# Replacements in an antibody Fv modelled against a clostridial DUF3303 domain protein

## Target, site and starting design

The target is a DUF3303 domain-containing protein from Clostridia; the sequence used here may be one domain of it. The binder is an antibody Fv, made of a heavy variable domain (H:) and a light variable domain (L:). All structures and outcomes below come from a structure prediction model, and no experiment has tested them.

Target sequence: MLFLAKVRIDEKKIVELGKKLETGELDKSNIQMTHCLKDDPAVGISIWEVEDSEIFEEKFAPFKEYYEEIYEISPVVLPEESMKMLMNKI

Starting design: VH: EVQLVESGGGVVQPGGSLRLSCAASGFRFSWYAMHWVRQAPGKGLEWVSVIGFVEGKTYYADSVKGRFSISRDDSKNSLYLQMNSLRTEDTALYYCAKDNDYYDSDSKKVSLYLDVWGQGTTVTVSS VL: QSVLTQPPSASGTPGQRVTISCSGSSSKFGSLGINWYQQLPGTAPKLLIYSNNKRPSGVPDRFSGSKSGTSASLAISGLQSEDEADYYCAAALRIRRMVFGGGTKLTVL

Co-folded model of the target and the binder:
């Protein structure tokens, strides 16, 4: 399953976060991509790939201490699957 | 200060219904799974139900499946337990409890535990 | 049904070391950690040990936990009269389910 997460990093912890990601102490292997807002770079948007929402909660847990805000967590689908779902509503 | 305050307990007849509430404060409620745990008079702790914070998936003890429904309202920092078809064996003190899912990097495992508990609300099911 | 087995009672005198055991039928019940909760008379449970052997802030270091296979132990050193309480082990399971032991009533003599 894919999940979109939109979060704000606690700016006081950004150096520690970067070090733990680099050393592998924080496991980023389920994060497929991350982009940050140009006008507010502390806000990141990431796509996570995990088996289900419970695995998402487990893999997301270590990251929570580095966040100031969690704006959104939503299950998402690829465009091909989205098209199939929309066509079935017709 | 982290607090959980349960309410909505009372006395009902077998087959009746009650709705319990838990008001949460002092933490980011939408960030955590939430549990109900009960304790019959003079007995031990029994886990009842959990609701997740992603997709709101729910799980129940076999003893309450199909009769109880857990829900949450993150805009009100509130947890609920709808109890239907109540039985005398459901007589207990019902606690609201906060989950914590901290990752231990040394063991590479998530720690799942109930770090904050309310004081409970009493449900009595009797004829 | 999965059950965590605890002795129904334990006792000790002030200053002694007491251990409370917790046994499961499957190592899978401990895979997300064994927790211990203290319940003082007339009060709500309080987290004492998480992830087998870790103490939350504010819990004295005379409380310690361990796990080996399908067995876990809570140890209390320097026993005090205020430690007289019920103690529950719990296994965290996949899907965030919890299983509690039957509890151990600790008496301080």

Residues are numbered sequentially along each chain, not by an antibody scheme. Residues with a prefix belong to the binder; those without one belong to the target.

The site combines a helical stretch (Ser53 to Pro62, plus Lys64), strand residues (Met1, Phe3, Glu68, Glu69, Ile70, Ile73, Pro75) and loop residues (Glu25, Asp27, Tyr67). It is rich in glutamate, with a greasy patch around Phe3, Phe56 and Ile73. In the starting model, H:Val54 sits on that patch, H:Phe53 and H:Trp31 lie beside it, and H:Arg28 and L:Arg96 pair with glutamates.

Each step makes one or two replacements in the template, which is the best design so far.

## Step 1: H:F53M/H:S105V

H:Phe53, in CDR-H2, packs on Glu57, Phe60 and Lys64, and its backbone hydrogen-bonds to Glu57. H:Ser105, in CDR-H3, hydrogen-bonds to Glu25. With methionine and valine in their places, computed binding goes down, and the template is unchanged. The model does not place either new side chain with confidence, so no new contacts can be read. Valine cannot replace the serine's side-chain hydrogen bond, which may contribute, but the two effects are not separated.

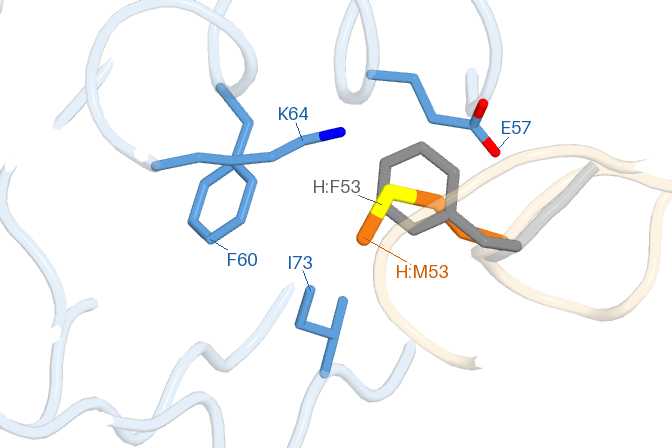
Close-up of H:F53M (old side chain gray, new one orange, target residues blue), with Glu57, Phe60, Lys64 and Ile73 drawn. Each close-up shows one of several predicted models, with close polar atoms joined by dashes; a bond that most other predictions lack is treated as absent in the text.

## Step 2: H:R28Q

H:Arg28, in CDR-H1, forms a salt bridge with Glu69, and its side chain hydrogen-bonds to the backbone of Glu68. Glutamine at this position is predicted to impair binding, so arginine stays. The position of the new side chain is uncertain in the model. Glutamine is polar but uncharged, and the likely cost is the lost charge pairing with Glu69.

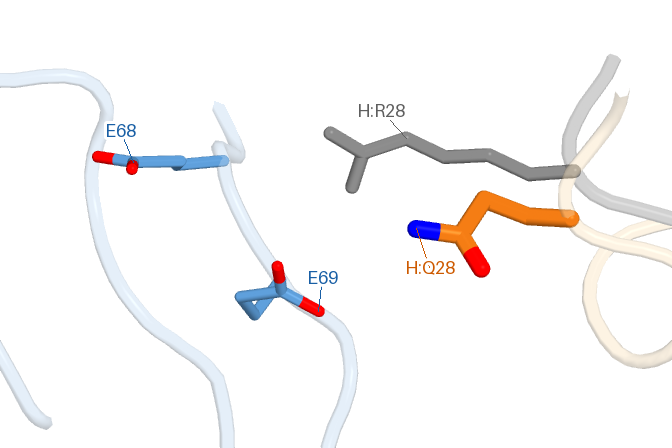
Close-up of H:R28Q, with Glu68 and Glu69 drawn.

## Step 3: H:W31I

H:Trp31, also in CDR-H1, spreads over Tyr67, Glu68, Glu69 and Ile70, while its backbone hydrogen-bonds to Lys64. When isoleucine takes its place, computed binding goes down and the replacement is dropped. The model gives no reliable placement for the isoleucine. A plausible cause is size: isoleucine is much smaller than tryptophan and has less surface to cover four residues.

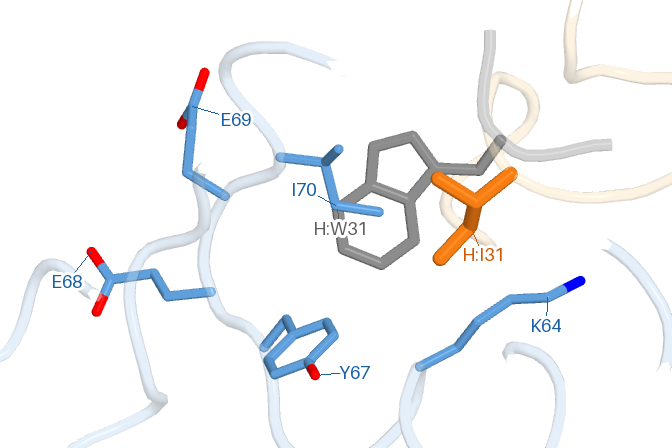
Close-up of H:W31I, with Lys64, Tyr67, Glu68, Glu69 and Ile70 drawn.

## Step 4: H:L112K

H:Leu112 lies in CDR-H3 and has no steady contact with the target. Lysine here is predicted to improve binding, and H:K112 is carried forward in the new template. The new side chain only grazes Glu58, and H:Phe53 no longer packs on Lys64. The gain probably reflects a positive charge placed near an acidic helix, though so slight a contact is thin evidence.

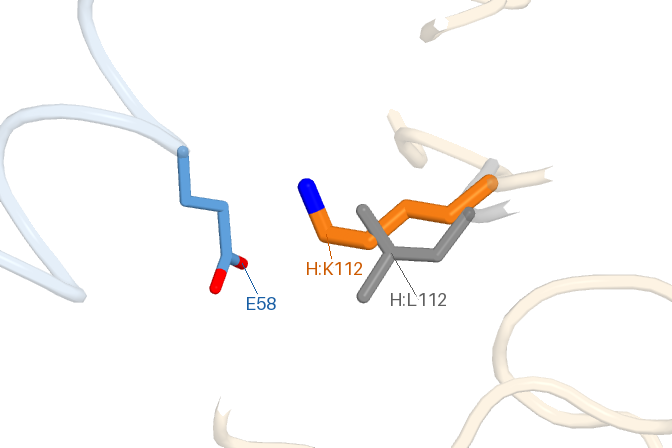
Close-up of H:L112K, with Glu58 drawn.

## Step 5: H:R28E/H:V54P

This step returns to H:Arg28, with its ties to Glu68 and Glu69, and adds H:Val54 in CDR-H2. The valine packs on Phe3, Ser53, Phe56, Glu57 and Ile73, and its backbone hydrogen-bonds to Glu57. With glutamate and proline together, computed binding goes down sharply, and neither is kept. Neither new residue is modelled confidently. Glutamate at H:28 would put like charges near each other, a likely penalty, but the share due to proline is unknown.

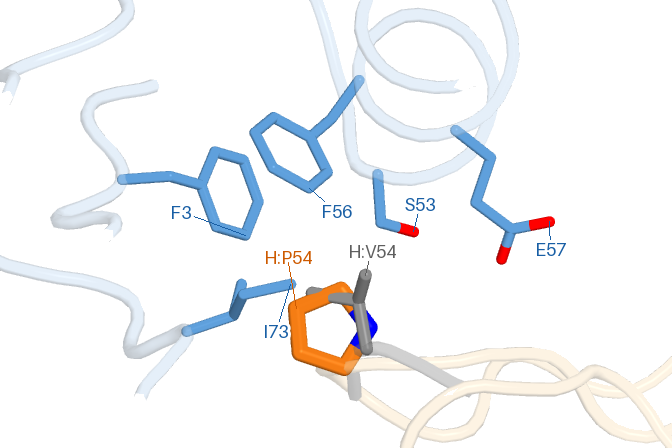
Close-up of H:V54P, with Phe3, Ser53, Phe56, Glu57 and Ile73 drawn.

## Step 6: H:Y59S/L:R96M

H:Tyr59, in CDR-H2, packs on Glu54 and hydrogen-bonds to it. L:Arg96, in CDR-L3, packs on Glu57 and forms a salt bridge with it. Serine and methionine together leave computed binding about level, so the template stays as it was. H:Ser59 has no steady contact, L:Met96 packs on Glu54 instead, and H:Phe53 gains packing on Ile73. The contacts do not clearly explain why losing a salt bridge costs so little here.

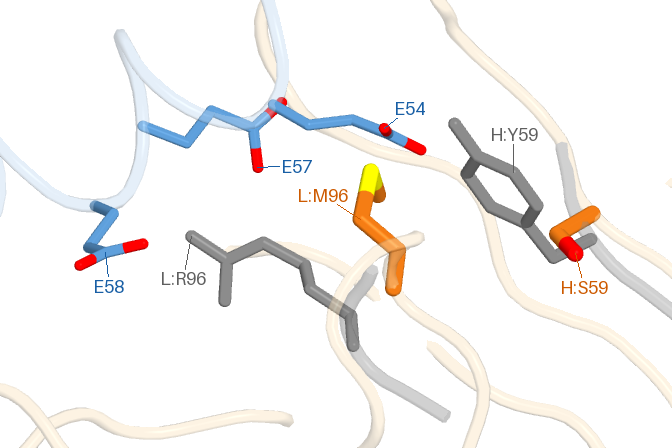
Close-up of L:R96M and H:Y59S, with Glu54, Glu57 and Glu58 drawn.

## Step 7: H:F53L

H:Phe53 is now replaced alone. In the current template it packs on Glu57 and Phe60 and keeps its backbone hydrogen bond to Glu57. Leucine is predicted to impair binding severely, and phenylalanine remains. The model is unsure where the leucine side chain goes. Since leucine is greasy too, the likely loss is the larger, aromatic surface of phenylalanine rather than hydrophobicity as such.

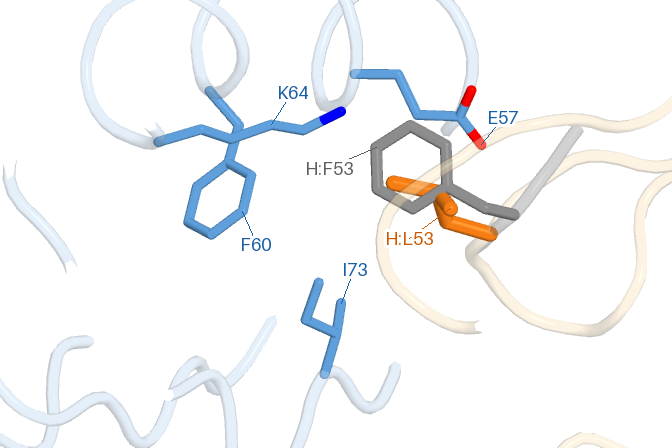
Close-up of H:F53L, with Glu57, Phe60, Lys64 and Ile73 drawn.

## Step 8: H:D99G

H:Asp99 sits in CDR-H3 without steadily touching the target. With glycine there, computed binding goes up by a large margin, and H:G99 joins H:K112 in the template. Glycine makes no contact either, so the effect must be indirect. Elsewhere, H:Lys112 now forms a salt bridge with Glu58 and H:Trp31 packs on Lys64. Against this, H:Glu55 loses its hydrogen bond to Ser53, H:Tyr59 loses its contacts with Glu54, and H:Asp101 comes close to Glu57, a like charge. Glycine's flexibility may let the loop settle differently, but the contacts do not prove it.

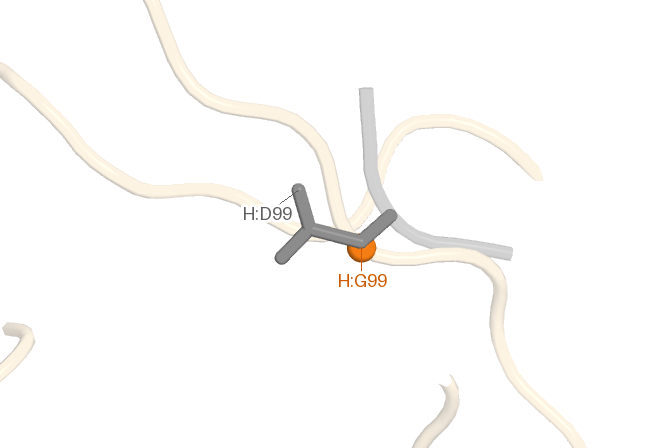
Close-up of H:D99G, where no target residue is close enough to be drawn.

## Step 9: L:I95L

L:Ile95, in CDR-L3, meets Glu54 through a backbone hydrogen bond. Leucine, a side chain of the same size but different shape, is predicted to impair binding, and isoleucine is retained. The backbone bond survives, and H:Glu55 even regains its hydrogen bond to Ser53. Nothing in the contacts accounts for the drop.

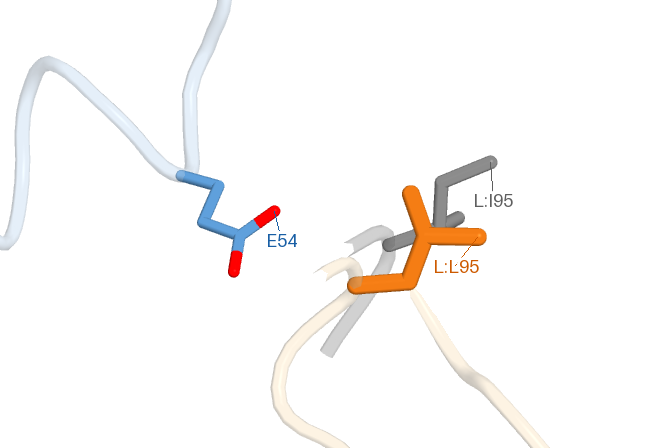
Close-up of L:I95L, with Glu54 drawn.

## Step 10: L:R96L

In the current template L:Arg96 does more than in Step 6. Its side chain hydrogen-bonds to Ser53, both side chain and backbone, and forms a salt bridge with Glu57; it also packs on Glu54, and its own backbone hydrogen-bonds there. Leucine sends computed binding down sharply, so the arginine stays. Only the packing on Glu54 remains at this position, and H:Lys112 loses its salt bridge with Glu58. H:Tyr59 and H:Glu55 recover hydrogen bonds to Glu54 and Ser53, evidently without making up the loss. Leucine has neither charge nor polar groups to replace what arginine offers.

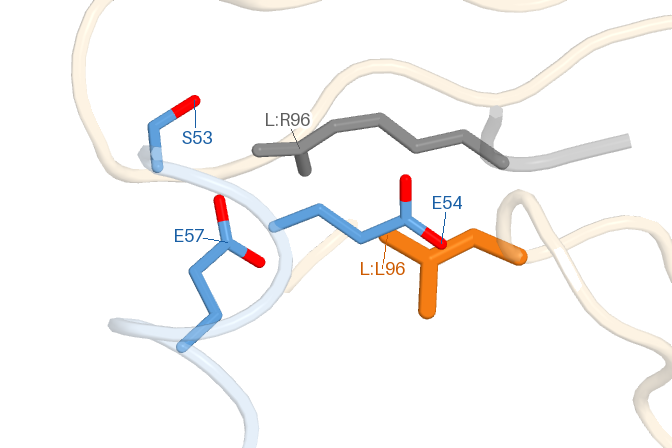
Close-up of L:R96L, with Ser53, Glu54 and Glu57 drawn.

## Step 11: L:R94H

L:Arg94, the neighbouring arginine in CDR-L3, forms salt bridges with Glu54 and Glu58. Histidine is predicted to impair binding strongly, and the template does not change. The new side chain has no steady contact with the target, and the salt bridge from H:Lys112 to Glu58 disappears as well. H:Lys108 picks up a hydrogen bond to the backbone of Gly24. Histidine is shorter than arginine and mostly uncharged at neutral pH, which probably makes it a poor partner for two glutamates.

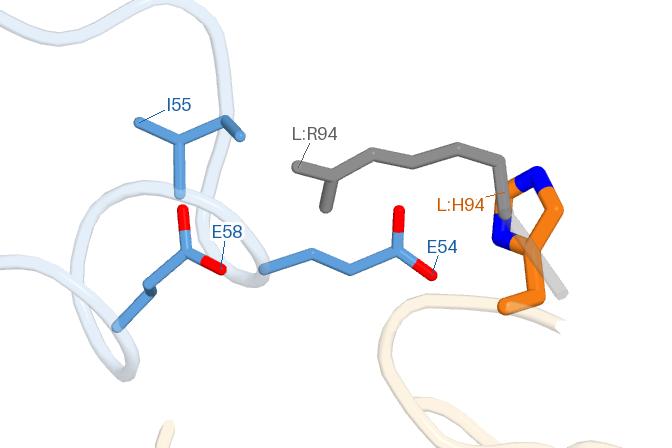
Close-up of L:R94H, with Glu54, Ile55 and Glu58 drawn.

## Step 12: H:W31L/L:R96H

H:Trp31 now covers Lys64 as well as Tyr67, Glu68, Glu69 and Ile70, and L:Arg96 keeps the network described in Step 10. Leucine and histidine together bring a large fall in computed binding, and both are discarded. Neither is placed with confidence. Both replacements are smaller than the originals, which may leave the site less well covered, but this pair cannot show which matters more.

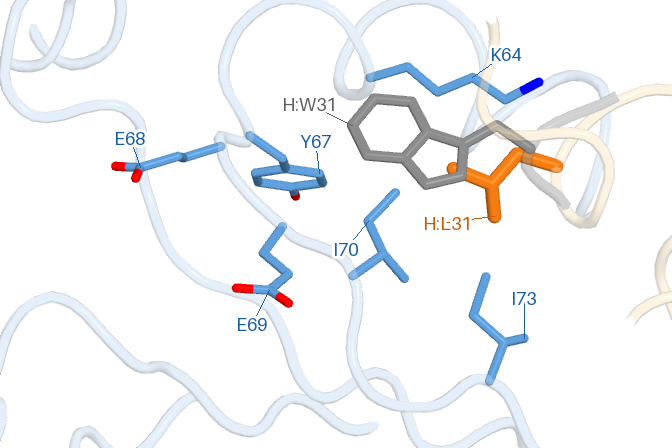
Close-up of H:W31L, with Lys64, Tyr67, Glu68, Glu69, Ile70 and Ile73 drawn.

## Step 13: H:V54R

H:Val54 still packs on Phe3, Ser53, Phe56, Glu57 and Ile73, with its backbone bonded to Glu57. Arginine in its place is predicted to impair binding by a wide margin, and valine is kept. The model offers no trustworthy position for the new side chain. Despite the nearby glutamate, a long charged group is probably a poor match for a patch lined by Phe3, Phe56 and Ile73.

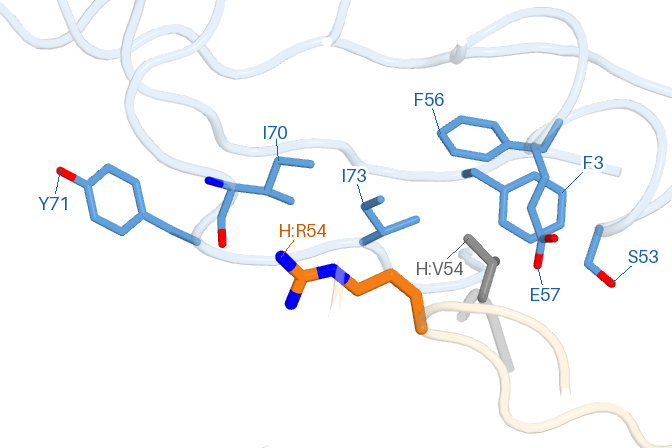
Close-up of H:V54R, with the variant laid onto the earlier design's pose and Phe3, Ser53, Phe56, Glu57, Ile70, Tyr71 and Ile73 drawn.

## Step 14: H:D101N/L:I95P

H:Asp101, in CDR-H3, packs on Glu58 and lies close to the like charge of Glu57. L:Ile95 has its backbone hydrogen bond to Glu54. With asparagine and proline, computed binding goes up, and both enter the template beside H:K112 and H:G99. H:Asn101 still packs on Glu58, now without the like charge near Glu57. L:Pro95 makes only a marginal contact with Glu54, and L:Arg96 loses its bond to the Ser53 backbone. Relief of repulsion at H:101 is a reasonable guess, but the replacements are not tested apart.

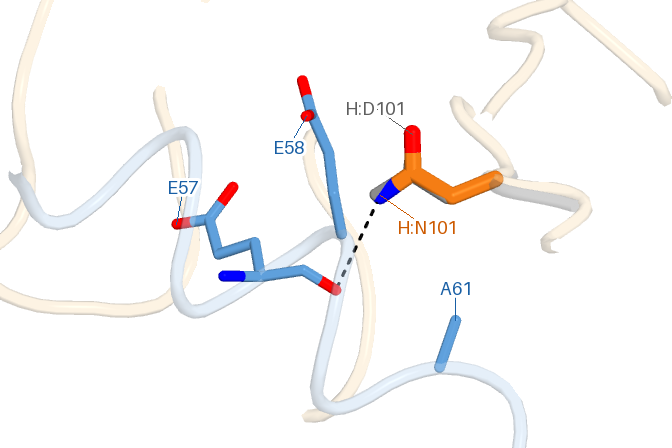
Close-up of H:D101N, with Glu57, Glu58 and Ala61 drawn.

## Step 15: H:W31V/H:S105R

H:Trp31 keeps its broad contact with Lys64, Tyr67, Glu68, Glu69 and Ile70; H:Ser105 lies at the edge, close to Glu25 but hardly in contact. Valine and arginine together are predicted to impair binding, and the template holds. H:Val31 retains the backbone bond to Lys64 and packing on Lys64 and Ile70, but no longer reaches the other three. H:Arg105 packs on Glu25, while H:Arg28 trades its salt bridge with Glu69 for contacts with Tyr67 and Ile70. The smaller side chain at H:31 is the likelier weakness, though the pair is not separated.

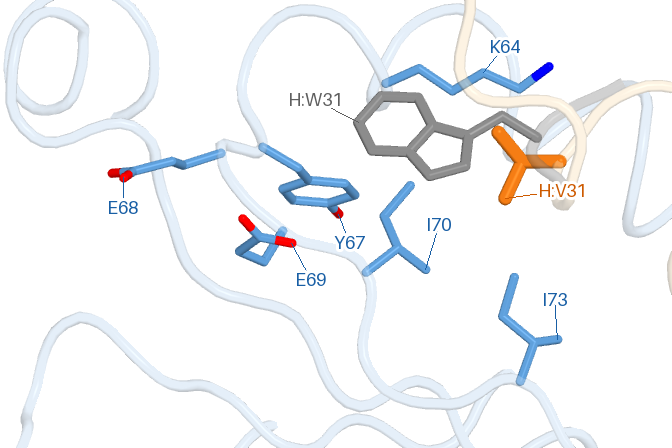
Close-up of H:W31V, with Lys64, Tyr67, Glu68, Glu69, Ile70 and Ile73 drawn.

## Step 16: H:Y32L/L:R96V

H:Tyr32, in CDR-H1, only brushes Lys64. L:Arg96 hydrogen-bonds to Ser53, packs on Glu54, bonds to it through its backbone, and pairs with Glu57. Leucine and valine together drive computed binding far down, and neither is adopted. H:Leu32 touches Lys64 as lightly as before, whereas L:Val96 keeps only the packing on Glu54. H:Tyr103 also loses a hydrogen bond to Asp27. The missing charge at L:96 may well matter, but a part played by H:32 cannot be excluded.

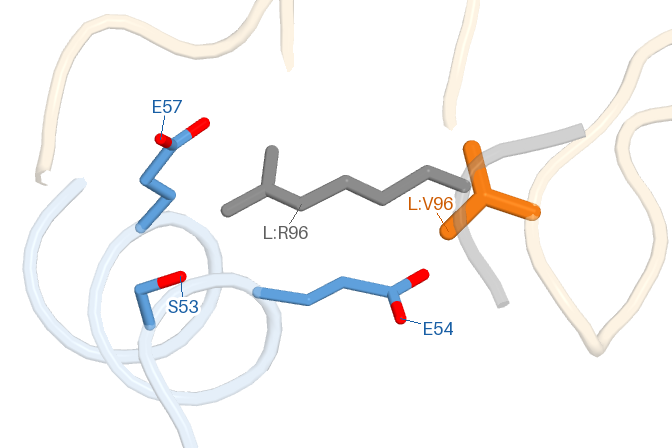
Close-up of L:R96V, with Ser53, Glu54 and Glu57 drawn.

## Step 17: L:R96H

The same arginine, with the same contacts, is now replaced alone by histidine. Computed binding goes down, and arginine stays in the template. L:His96 keeps the backbone bond to Glu54 and the packing there, but loses the hydrogen bond to Ser53 and the salt bridge with Glu57. As at L:94, a shorter and mostly neutral side chain is the probable cause.

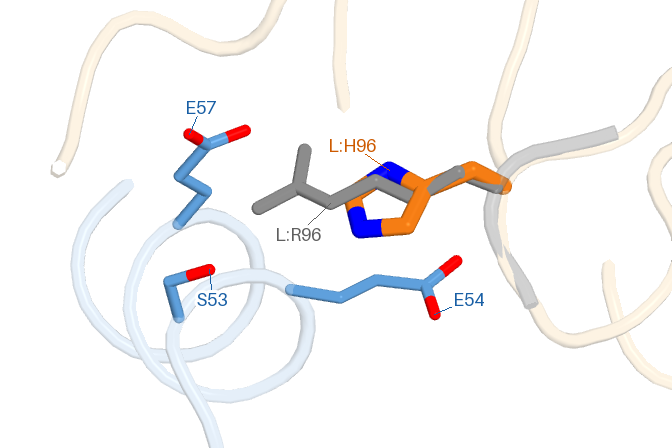
Close-up of L:R96H, with Ser53, Glu54 and Glu57 drawn.

## Final design

The best design carries H:L112K, H:D99G, H:D101N and L:I95P, and its computed binding is far above that of the starting design.

Final design: VH: EVQLVESGGGVVQPGGSLRLSCAASGFRFSWYAMHWVRQAPGKGLEWVSVIGFVEGKTYYADSVKGRFSISRDDSKNSLYLQMNSLRTEDTALYYCAKGNNYYDSDSKKVSKYLDVWGQGTTVTVSS VL: QSVLTQPPSASGTPGQRVTISCSGSSSKFGSLGINWYQQLPGTAPKLLIYSNNKRPSGVPDRFSGSKSGTSASLAISGLQSEDEADYYCAAALRPRRMVFGGGTKLTVL

In its model, which is confident at the interface, H:Lys112 and L:Arg94 each pair with Glu54 and Glu58, and L:Arg96 pairs with Glu57. H:Arg28 holds Glu69, while H:Trp31, H:Phe53 and H:Val54 cover the greasy and mixed surface between.

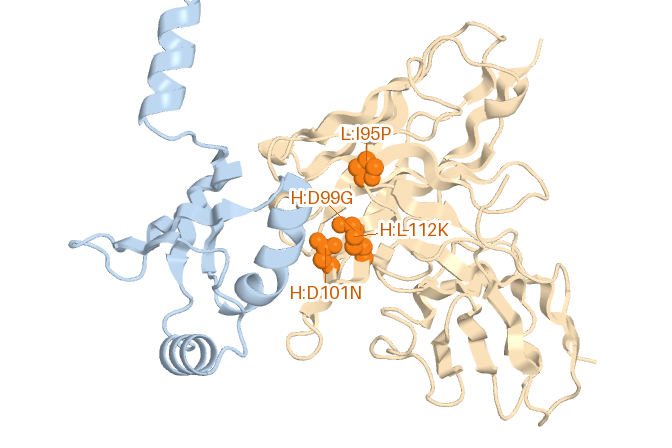
The whole final complex, target pale blue and binder pale orange, with the side chains that differ from the starting design as orange spheres.

## What this target wants from a binder

The predictions favor a greasy centre flanked by positive charge. At H:53 they favor phenylalanine: leucine alone is much worse, and methionine is worse in a pair. At H:31 they favor tryptophan, since isoleucine alone falls short, as do leucine and valine in pairs. H:54 suits a small greasy side chain; arginine is strongly disfavored, and proline fails alongside a second replacement.

Around this centre, the glutamates call for basic residues. Arginine is favored at H:28, L:94 and L:96, and lysine at H:112. The evidence at L:96 has one exception: methionine, paired with H:Y59S, costs nothing in an earlier template where the arginine makes fewer contacts. Once the arginine also reaches Ser53, leucine and histidine each lower computed binding on their own.

What to avoid, on these predictions, is losing positive charge where it meets a glutamate, shrinking the large aromatic residues, or forcing charge into the patch around Phe3, Phe56 and Ile73. Acidic residues facing Glu57 also look unhelpful, although the evidence at H:101 is tied to L:I95P. Finally, H:D99G shows that a residue with no target contact can still matter greatly, so loop positions behind the interface deserve attention too.